Antibody mutants against hydrogenase assembly protein HupF

The target is hydrogenase assembly protein HupF from Betaproteobacteria: MCLSIPMQIVELEGEGDFAWVERGEGEHFRRERVNMMLLGPQPVGTWILASLGLAKEVVEEDERRLIEDALAALAESLDGDYDPARHFADLNRH

The starting antibody Fv, numbered sequentially along each chain: VH: QVQLQQSGPGLVKPSQTLSLTCGISGDSTSPIVYFLNWLRQSPSRGLEWLGRTYYQSSWKNDYAVSMKSRITINPDTSRNQFSLQLNSVTPEDTAVYYCARARSYYRGGKQTRDIVWGRGTLVTVSS VL: QSVLTQPPSASGTPGQRVTISCSGSSSNIGDSYVNWYQQVPGKPPKLLIYYDDKRPSGVSDRFSGSKSGTSASLAISGLQSEDEADYYCEAFDLSLKANVFGGGTKLTVL

Computed backbone of the complex, before any changes:
């Protein structure tokens, strides 16, 4: 599955070769470690898309808004119990 | 060619502050794209990373846990320099001190690491 | 008491292949990239290998790096007298939140 969800950089490791990224709050909170080899170091606060633990692109604010709107619409069609972050993380493992 | 030139006293008394400066020459690239590191080397401890400063929205610092209470690293972008201060030194702090400028990036399908070390400065801590 | 463990010495004759090991843990080599440095006496370290197995421009393909689990290895083929130096491995350690080094290996070319 090629679909990725925006995650925000909250911490860098070493010389920015890896980053910790987060999404969500409460029970939907996710924190993951991503490889930054394709992007190089990015500032804390940067939103990125990752696949299989590899950061693939920086997401600008207007693009992020479009992605978030699409994810919200999907969540409504799946009866509101759906957590896009949890679902997409399972698909990204493959 | 990029050169890192270190300056500072070679002899420091116990309990005083060790202060070193690293100047960067031969490159007009902005320091905000690099990680600016301090390290040291001694026969008893080998190579040891002390900490770094780097710019991400503001200047940030990472320090080795063992050094965190005594160390300060500051950039000086107007002079293209960065400094090390290590407080409350003991003879165990005797070492050759190095600065190093590092950057990693991906370009043209290839991962690249750009690192340059200073020549080293022996600092002796002795009465 | 370096965090990463290297043999203190290694030796070979010109033309031979020598390997230098670097042993770590899941908090460093197991979860991060390994760099290798060459240090000639009186000079600062020089980068030989980064990101486990990549060579900087200007470093001979006689040098190669590899990693398996929590251990890494530097191989030097076609050994030459100018390869006589100290060799250090390095990785980032997640538990210490610090770059950590091996104790170094002194390579002698006989």
């Amino acid at each position: 599955m090629c679909l990725s969800i925006p995650m925000q950089i909250v911490e860098l490791e070493g010389e920015g070769d890896f980053a910790w990224v987060e999404r969500g709050e409460g029970e939907h909170f996710r924190r993951e470690r991503v490889n930054m080899m394709l992007l190089g170091p990015q500032p804390v606060g940067t939103w990125i898309l990752a696949s299989l633990g590899l950061a693939k692109e920086v997401v600008e604010e207007d693009e992020r808004r479009l992605i978030e709107d699409a994810l919200a619409a999907l969540a409504e069609s799946l009866d509101g119990d759906y957590d896009p972050a949890r679902h997409f993380a399972d698909l990204n493992r493959h | 060619q990029v050169q890192l030139q270190q300056s500072g006293p070679g002899l420091v008394k116990p309990s005083q502050t060790l202060s070193l400066t690293c100047g960067i020459s031969g490159d007009s690239t902005s320091p905000i794209v690099y990680f600016l590191n301090w390290l040291r080397q001694s026969p008893s401890r080998g190579l040891e990373w002390l900490g770094r400063t780097y710019y991400q929205s503001s200047w940030k610092n990472d320090y080795a846990v063992s050094m965190k209470s005594r160390i300060t690293i500051n950039p000086d972008t107007s002079r293209n320099q960065f400094s090390l201060q290590l407080n409350s030194v003991t003879p165990e702090d005797t070492a050759v001190y190095y600065c190093a400028r590092a950057r990693s990036y991906y370009r043209g399908g290839k991962q690249t690491r750009d690192i340059v070390w200073g020549r080293g400065t022996l600092v002796t801590v002795s009465s | 008491q370096s965090v990463l463990t290297q043999p203190p010495s290694a030796s070979g004759t010109p033309g031979q292949r020598v390997t230098i090991s670097c042993s770590g843990s899941s908090s460093n080599i197991g979860d991060s990239y390994v760099n290798w440095y060459q240090q000639v006496p009186g000079k600062p370290p020089k980068l030989l290998i980064y990101y486990d197995d990549k060579r900087p421009s200007g470093v001979s393909d006689r040098f190669s790096g590899s990693k398996s689990g929590t251990s890494a290895s530097l191989a030097i083929s076609g050994l030459q007298s100018e390869d006589e130096a100290d060799y250090y491995c390095e990785a980032f350690d997640l538990s210490l939140k610090a770059n950590v080094f091996g104790g170094g290996t002194k390579l002698t070319v006989l």

Every structure and outcome here is a computed prediction, and no binding has been measured.

1. Problem: With the starting design as the reference, what do heavy-chain p.Arg52Tyr and p.Tyr106Phe do? Solution: The mutant is a poorer predicted binder. In the reference, Arg52 in CDR-H2 rests against target Gly14 and Glu15, and Tyr106 in CDR-H3 against target Leu38. The mutant cannot be placed reliably. Removing a positive charge beside a glutamate may be responsible, though the lost hydroxyl could also matter.

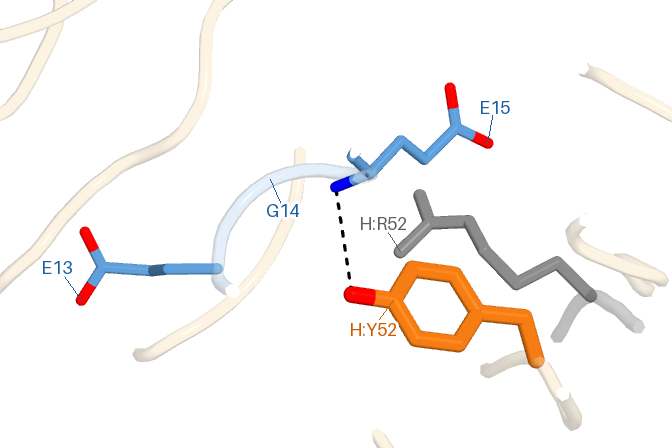
Heavy-chain p.Arg52Tyr beside target Glu13, Gly14 and Glu15, with the old side chain gray, the new one orange and target residues blue. Each close-up shows one of several predicted models, with close polar atoms joined by dashes; the discussion ignores those that don't recur across predictions.

2. Problem: How does heavy-chain p.Gln111Leu fare alongside light-chain p.Asp31Glu and p.Tyr33Phe? Solution: Predicted affinity increases greatly, and this mutant becomes the reference. In CDR-H3, Leu111 packs against target Leu39 and Gly40, whereas glutamine met Met37. In CDR-L1, the longer Glu31 keeps a backbone hydrogen bond to target Arg33 and adds a salt bridge. Phe33 gives up a hydrogen bond to target Asn35 but packs against it and Met37, as well as Asp17 and Phe18.

Elsewhere, heavy-chain Val33 gains packing on target Pro41, Gln42 and Pro43, while heavy-chain Gln56 and Tyr106 and light-chain Leu94 lose their packing on target Leu12, Leu38 and Arg33, respectively. Better nonpolar fit and charge pairing plausibly help, but no mutation can take sole credit.

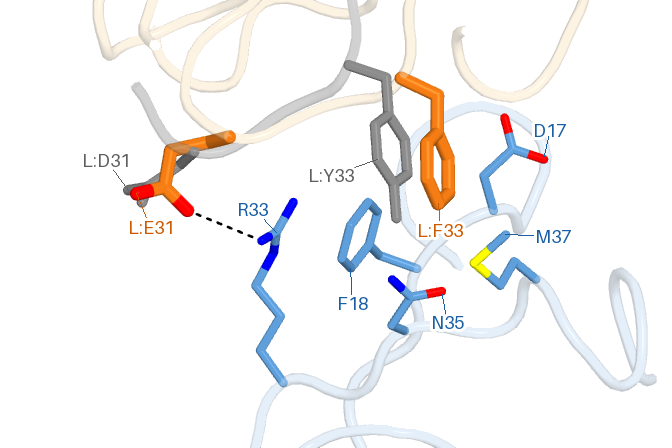
Light-chain p.Tyr33Phe and p.Asp31Glu with target Asp17, Phe18, Arg33, Asn35 and Met37.

3. Problem: What follows from heavy-chain p.Tyr106Gln and p.Arg113Tyr with light-chain p.Ser32Asp? Solution: The mutant ranks far lower. Arg113 in CDR-H3 forms salt bridges with target Glu15 and Asp17, while Tyr106 and CDR-L1 Ser32 only graze the target. No dependable pose remains, perhaps because the mutations remove a cation and add an anion near an acidic surface.

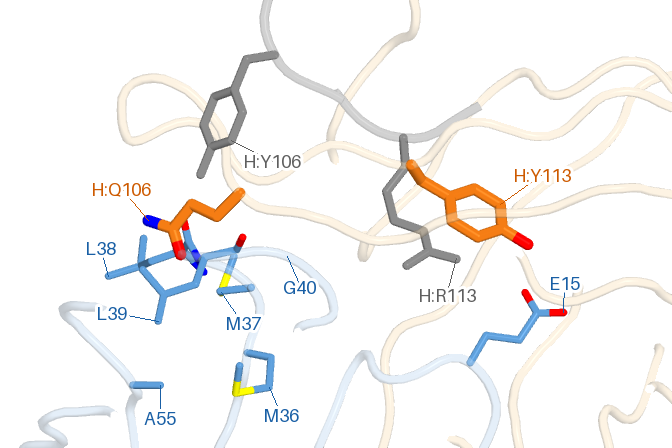
Heavy-chain p.Tyr106Gln and p.Arg113Tyr laid onto the reference pose, near target Glu15, Met37, Leu38 and Leu39.

4. Problem: What about heavy-chain p.Arg52His and p.Ser104Val with light-chain p.Tyr51Thr? Solution: The combination is predicted to be strongly deleterious. In this reference, Arg52 forms a salt bridge with target Glu15, Tyr51 in CDR-L2 hydrogen-bonds to target Asp17 and packs on Met37, and Ser104 in CDR-H3 brushes target Pro41. The mutant's placement is uncertain. Shorter, mostly neutral histidine and small threonine probably cannot reproduce those polar contacts.

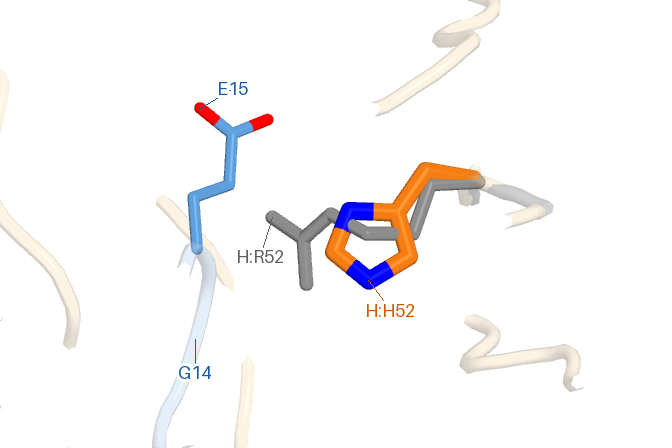
Heavy-chain p.Arg52His overlaid on the reference pose beside target Gly14 and Glu15.

5. Problem: Where do heavy-chain p.Phe35Asn and p.Arg113Lys with light-chain p.Tyr51Leu leave the design? Solution: It comes out far behind in the prediction, without a settled pose. Phe35 in CDR-H1 lies against target Glu15 and Pro41, and asparagine offers much less packing surface. Leu51 cannot hydrogen-bond to target Asp17. Lys113 at least preserves the charge, so the aromatic losses seem likelier causes.

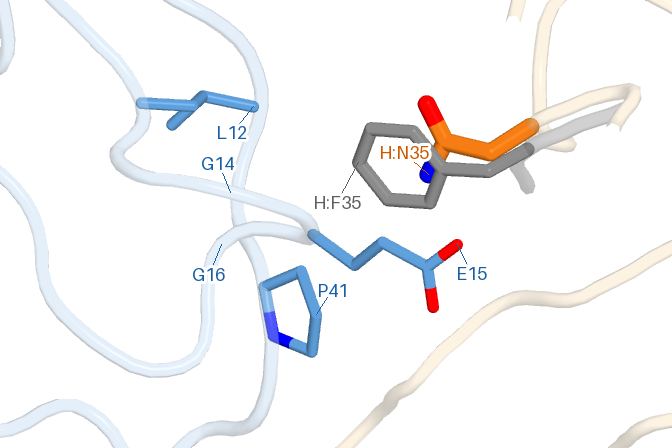
Heavy-chain p.Phe35Asn set on the reference pose near target Gly14, Glu15 and Pro41.

6. Problem: How do heavy-chain p.Phe35Ile and p.Asn37Leu combine with light-chain p.Tyr51Phe? Solution: Predicted affinity decreases sharply, and the binding geometry is unresolved. Asn37 in CDR-H1 donates a hydrogen bond to target Glu15, as Tyr51 does to Asp17. Neither replacement can, and Ile35 lacks a flat ring. Leaving carboxylates without donors may be costly.

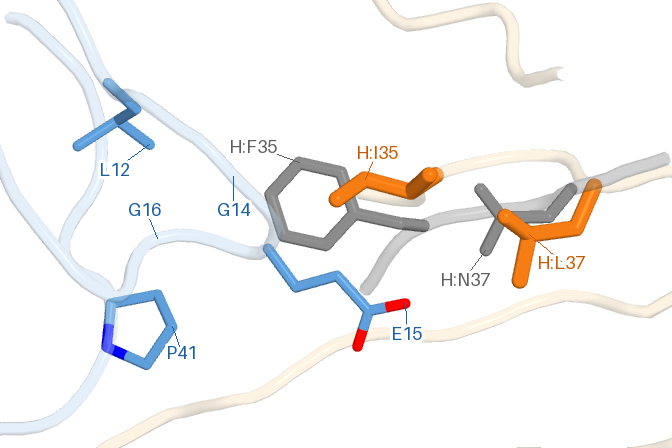
Heavy-chain p.Phe35Ile and p.Asn37Leu near target Gly14, Glu15 and Pro41.

7. Problem: What happens with heavy-chain p.Val33Thr and p.Phe35Ile plus light-chain p.Leu94Phe? Solution: This is a much poorer predicted binder, with no trustworthy pose. Val33 in CDR-H1 packs along target Pro41, Gln42 and Pro43, where threonine's hydroxyl may fit poorly. The Phe35 ring is gone again, and a bulkier residue replaces CDR-L3 Leu94 against target Glu13.

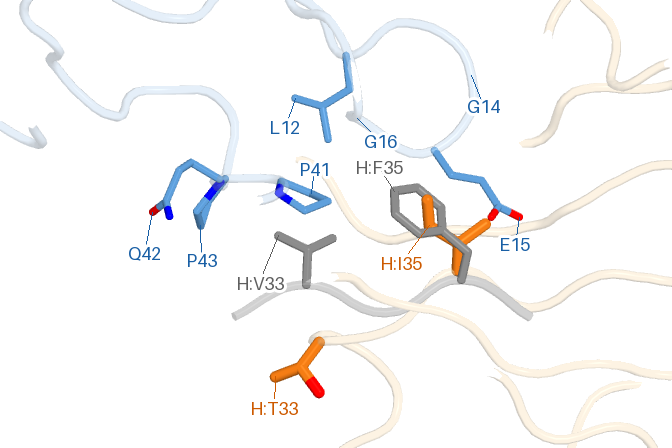
Heavy-chain p.Phe35Ile and p.Val33Thr superimposed on the reference pose by target Glu15, Pro41, Gln42 and Pro43.

8. Problem: What is the effect of heavy-chain p.Phe35Arg and p.Arg113Tyr with light-chain p.Tyr51Ala? Solution: The mutant ranks much lower and cannot be docked with confidence. Arg35 might seem a partner for target Glu15, but it costs the ring against Pro41. The other mutations remove both the cation and the hydroxyl that engage target Asp17. A new charge apparently does not compensate.

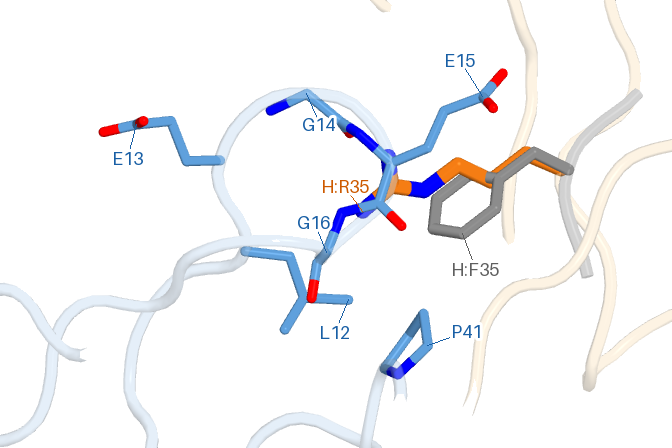
Heavy-chain p.Phe35Arg modelled on the reference pose beside target Glu15 and Pro41.

9. Problem: How does heavy-chain p.Arg52Ala fare with light-chain p.Ser32Arg? Solution: The pair falls well behind in the prediction, and its orientation is unclear. Alanine cannot keep the salt bridge to target Glu15. Ser32 lightly touches target Glu13, Phe18 and Arg33, so arginine there might crowd the site or repel Arg33.

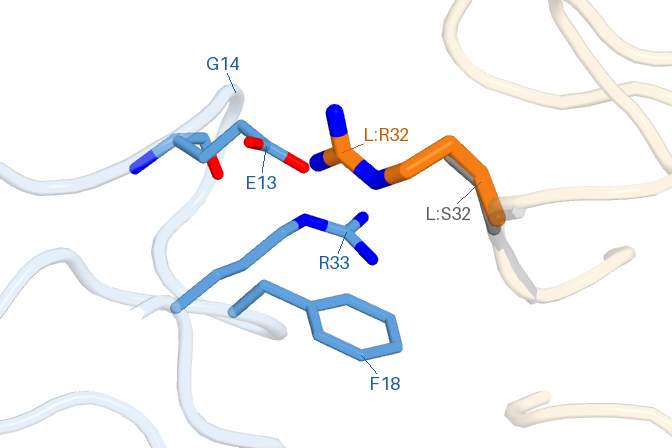
Light-chain p.Ser32Arg placed on the reference pose among target Glu13, Phe18 and Arg33.

10. Problem: What comes of heavy-chain p.Ile32Ser and p.Phe35Tyr with light-chain p.Ser32Tyr? Solution: Predicted affinity decreases markedly, and no convincing complex emerges. Serine offers less surface than CDR-H1 Ile32, which packs on target Gln42. Tyr35 adds a hydroxyl near target Glu15 and Pro41, and Tyr32 adds bulk where serine hardly touched. Lost packing and crowding are both possible explanations.

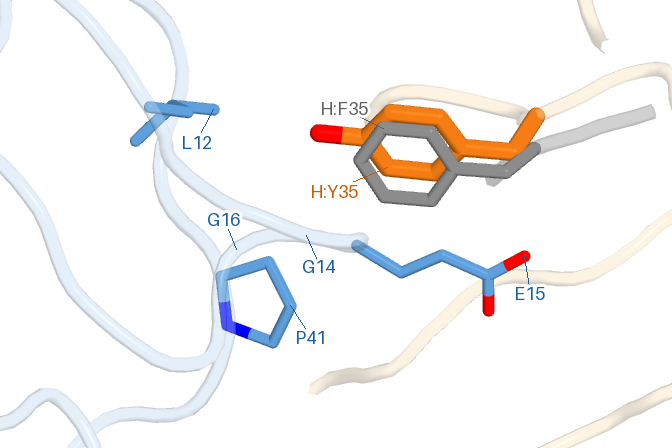
Heavy-chain p.Phe35Tyr near target Gly14, Glu15 and Pro41.

11. Problem: What do heavy-chain p.Val33Ile and p.Arg113Lys do together? Solution: The mutant is a better predicted binder and becomes the reference. Ile33 keeps the packing on target Pro41, Gln42 and Pro43, perhaps fitting more snugly with its extra carbon. Lys113 retains the salt bridge to target Asp17 but not to Glu15. Heavy-chain Gln56 loses a hydrogen bond to the target Val44 backbone, and light-chain Leu94 loosens from target Glu13. The contacts alone do not explain the gain, but lysine is evidently tolerated.

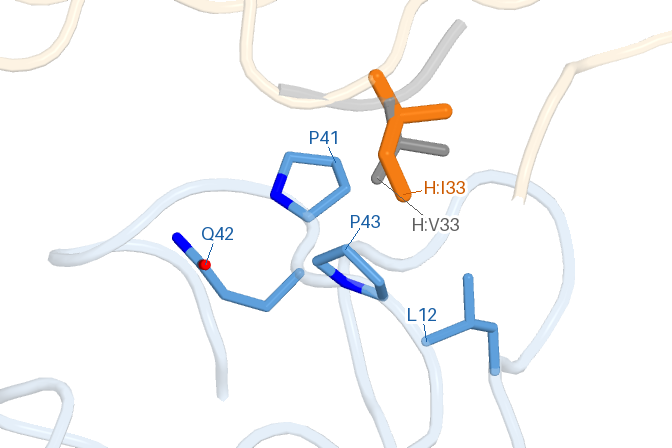
Heavy-chain p.Val33Ile with target Pro41, Gln42 and Pro43.

12. Problem: How do heavy-chain p.Tyr106His, p.Thr112Val and p.Ile115Lys, all in CDR-H3, perform? Solution: Together they are predicted to be highly deleterious, leaving the pose in doubt. Tyr106 now hydrogen-bonds to the backbone of target Leu38, which histidine may not reach. Thr112 and Ile115 make no lasting target contact, so any effect of theirs may come through loop shape.

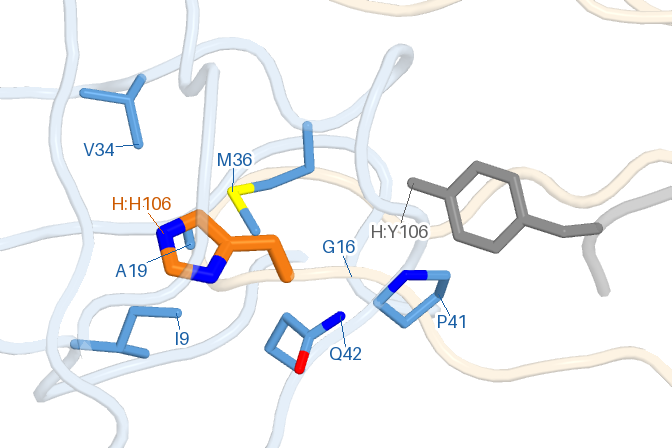
Heavy-chain p.Tyr106His laid onto the reference pose, with target Met36, Pro41 and Gln42.

13. Problem: What results from heavy-chain p.Phe35Tyr with light-chain p.Tyr51His and p.Leu94Tyr? Solution: The mutant ranks lower. It adopts a different pose, in which Tyr35 leaves target Glu15 and Pro41 to hydrogen-bond to the Gly14 backbone. His51 bonds to target Glu15 instead of Asp17. Tyr94, where leucine made only glancing contact, bonds to target Asp17 and the Glu13 backbone and packs on Phe18. The new hydrogen bonds seem not to repay the loss of the earlier arrangement.

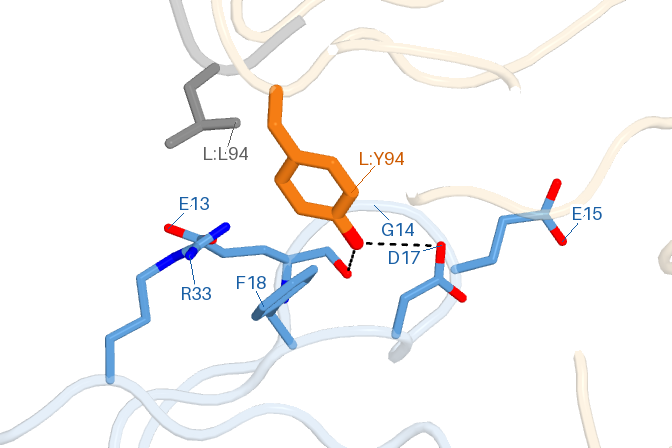
Light-chain p.Leu94Tyr with target Glu13, Asp17 and Phe18.

14. Problem: What about heavy-chain p.Tyr34Val and p.Arg103Ile with light-chain p.Lys54Val? Solution: The mutant comes out ahead in the prediction and becomes the reference. Position 34 in CDR-H1 and position 103 in CDR-H3 make no steady target contact before or after, and CDR-L2 position 54 loses a faint touch on target Met37. Elsewhere, heavy-chain Gln56 and Tyr106 hydrogen-bond to the backbones of target Val44 and Leu39, respectively, and light-chain Leu94 packs on Glu13 again. The benefit is probably indirect, perhaps through loop positioning.

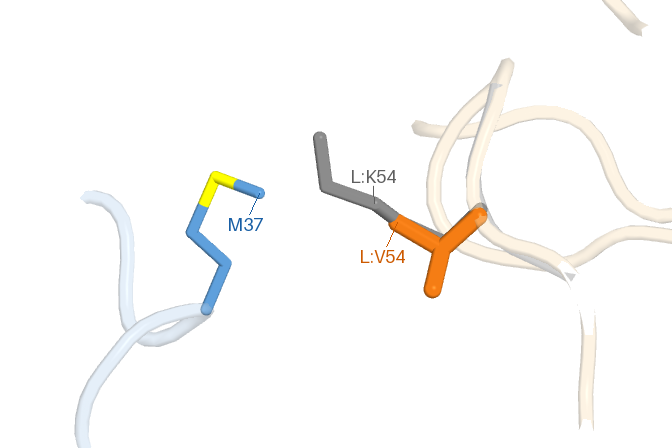
Light-chain p.Lys54Val near target Met37.

15. Problem: How do heavy-chain p.Phe35His and p.Tyr106Met fare with light-chain p.Glu31Tyr? Solution: The result is a far poorer predicted binder that cannot be positioned reliably. His35 offers target Pro41 a smaller, more polar ring, Met106 lacks a hydroxyl for the target Leu39 backbone, and Tyr31 cannot form a salt bridge with target Arg33. Any of these could contribute.

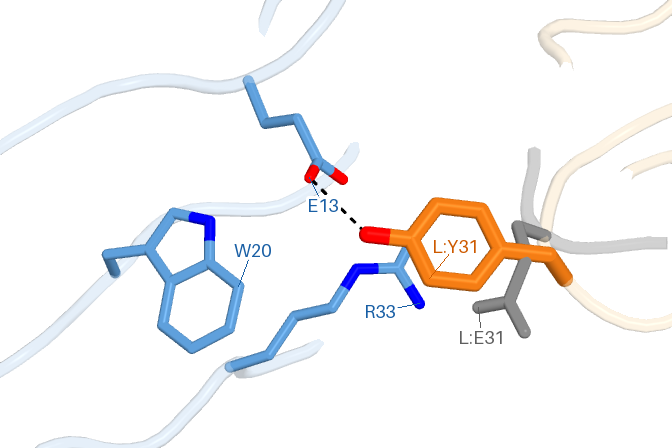
Light-chain p.Glu31Tyr with target Glu13, Trp20 and Arg33.

16. Problem: What do heavy-chain p.Tyr106His and p.Ile115Lys do with light-chain p.Pro56Ala? Solution: The combination is predicted to be about neutral, and the reference stays. His106 loses the backbone hydrogen bond and only skims target Leu38 and Leu39, while heavy-chain Ile32 leaves target Gln42. Lys115 gains a salt bridge to target Glu15, possibly offsetting these losses. Position 56 in CDR-L2 stays out of contact. Mutant 12 shares both heavy-chain mutations, so its decline may reflect p.Thr112Val or the different background.

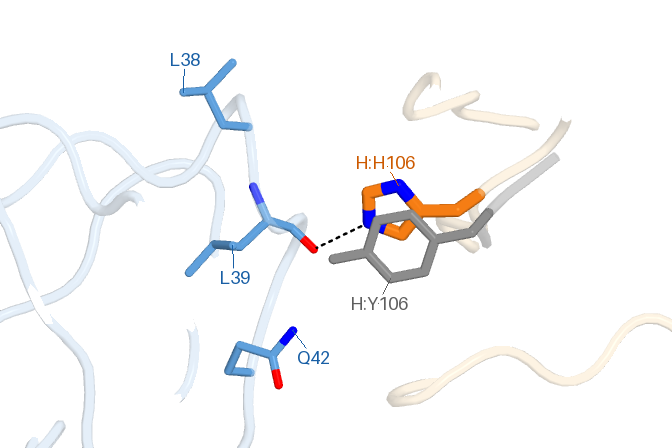
Heavy-chain p.Tyr106His near target Leu38, Leu39 and Gln42.

The best design is mutant 14, which also carries the mutations of mutants 2 and 11. It ranks far higher than the start and has a confidently predicted interface: VH: QVQLQQSGPGLVKPSQTLSLTCGISGDSTSPIIVFLNWLRQSPSRGLEWLGRTYYQSSWKNDYAVSMKSRITINPDTSRNQFSLQLNSVTPEDTAVYYCARAISYYRGGKLTKDIVWGRGTLVTVSS VL: QSVLTQPPSASGTPGQRVTISCSGSSSNIGESFVNWYQQVPGKPPKLLIYYDDVRPSGVSDRFSGSKSGTSASLAISGLQSEDEADYYCEAFDLSLKANVFGGGTKLTVL

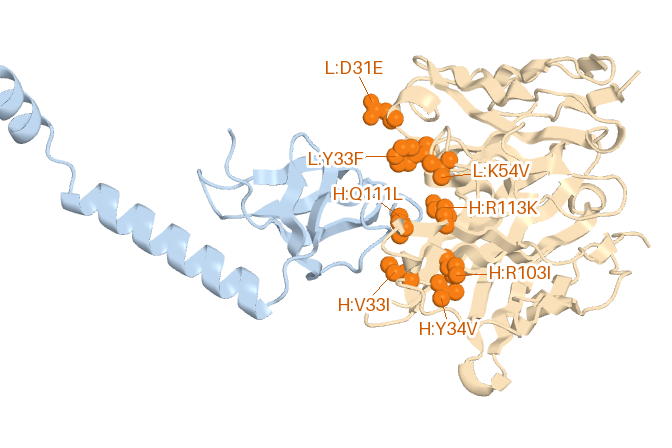
The final complex, with the target pale blue, the binder pale orange and side chains that differ from the start as orange spheres.

What does HupF want from a binder? The predictions favor cations and hydrogen-bond donors around its acidic loop: heavy-chain Arg52 and Asn37 for target Glu15, and heavy-chain Lys113 and light-chain Tyr51 for target Asp17. Target Arg33 suits an acid, light-chain Glu31.

They also favor nonpolar packing: heavy-chain Ile32, Ile33, Phe35 and Leu111 along the target loop from Leu38 to Pro43, light-chain Phe33 over target Phe18 and Met37, and light-chain Phe92 and Leu94 at target Glu13. Heavy-chain Gln56 and Tyr106 add hydrogen bonds to the target backbone, although Tyr106 appears replaceable in some settings.

The predictions argue against replacing heavy-chain Phe35 or Arg52 or light-chain Tyr51, removing the charge at heavy-chain 113, or putting bulky or charged residues at light-chain 32. Because every mutant combines several mutations, these preferences are inferred from patterns, not from isolated effects.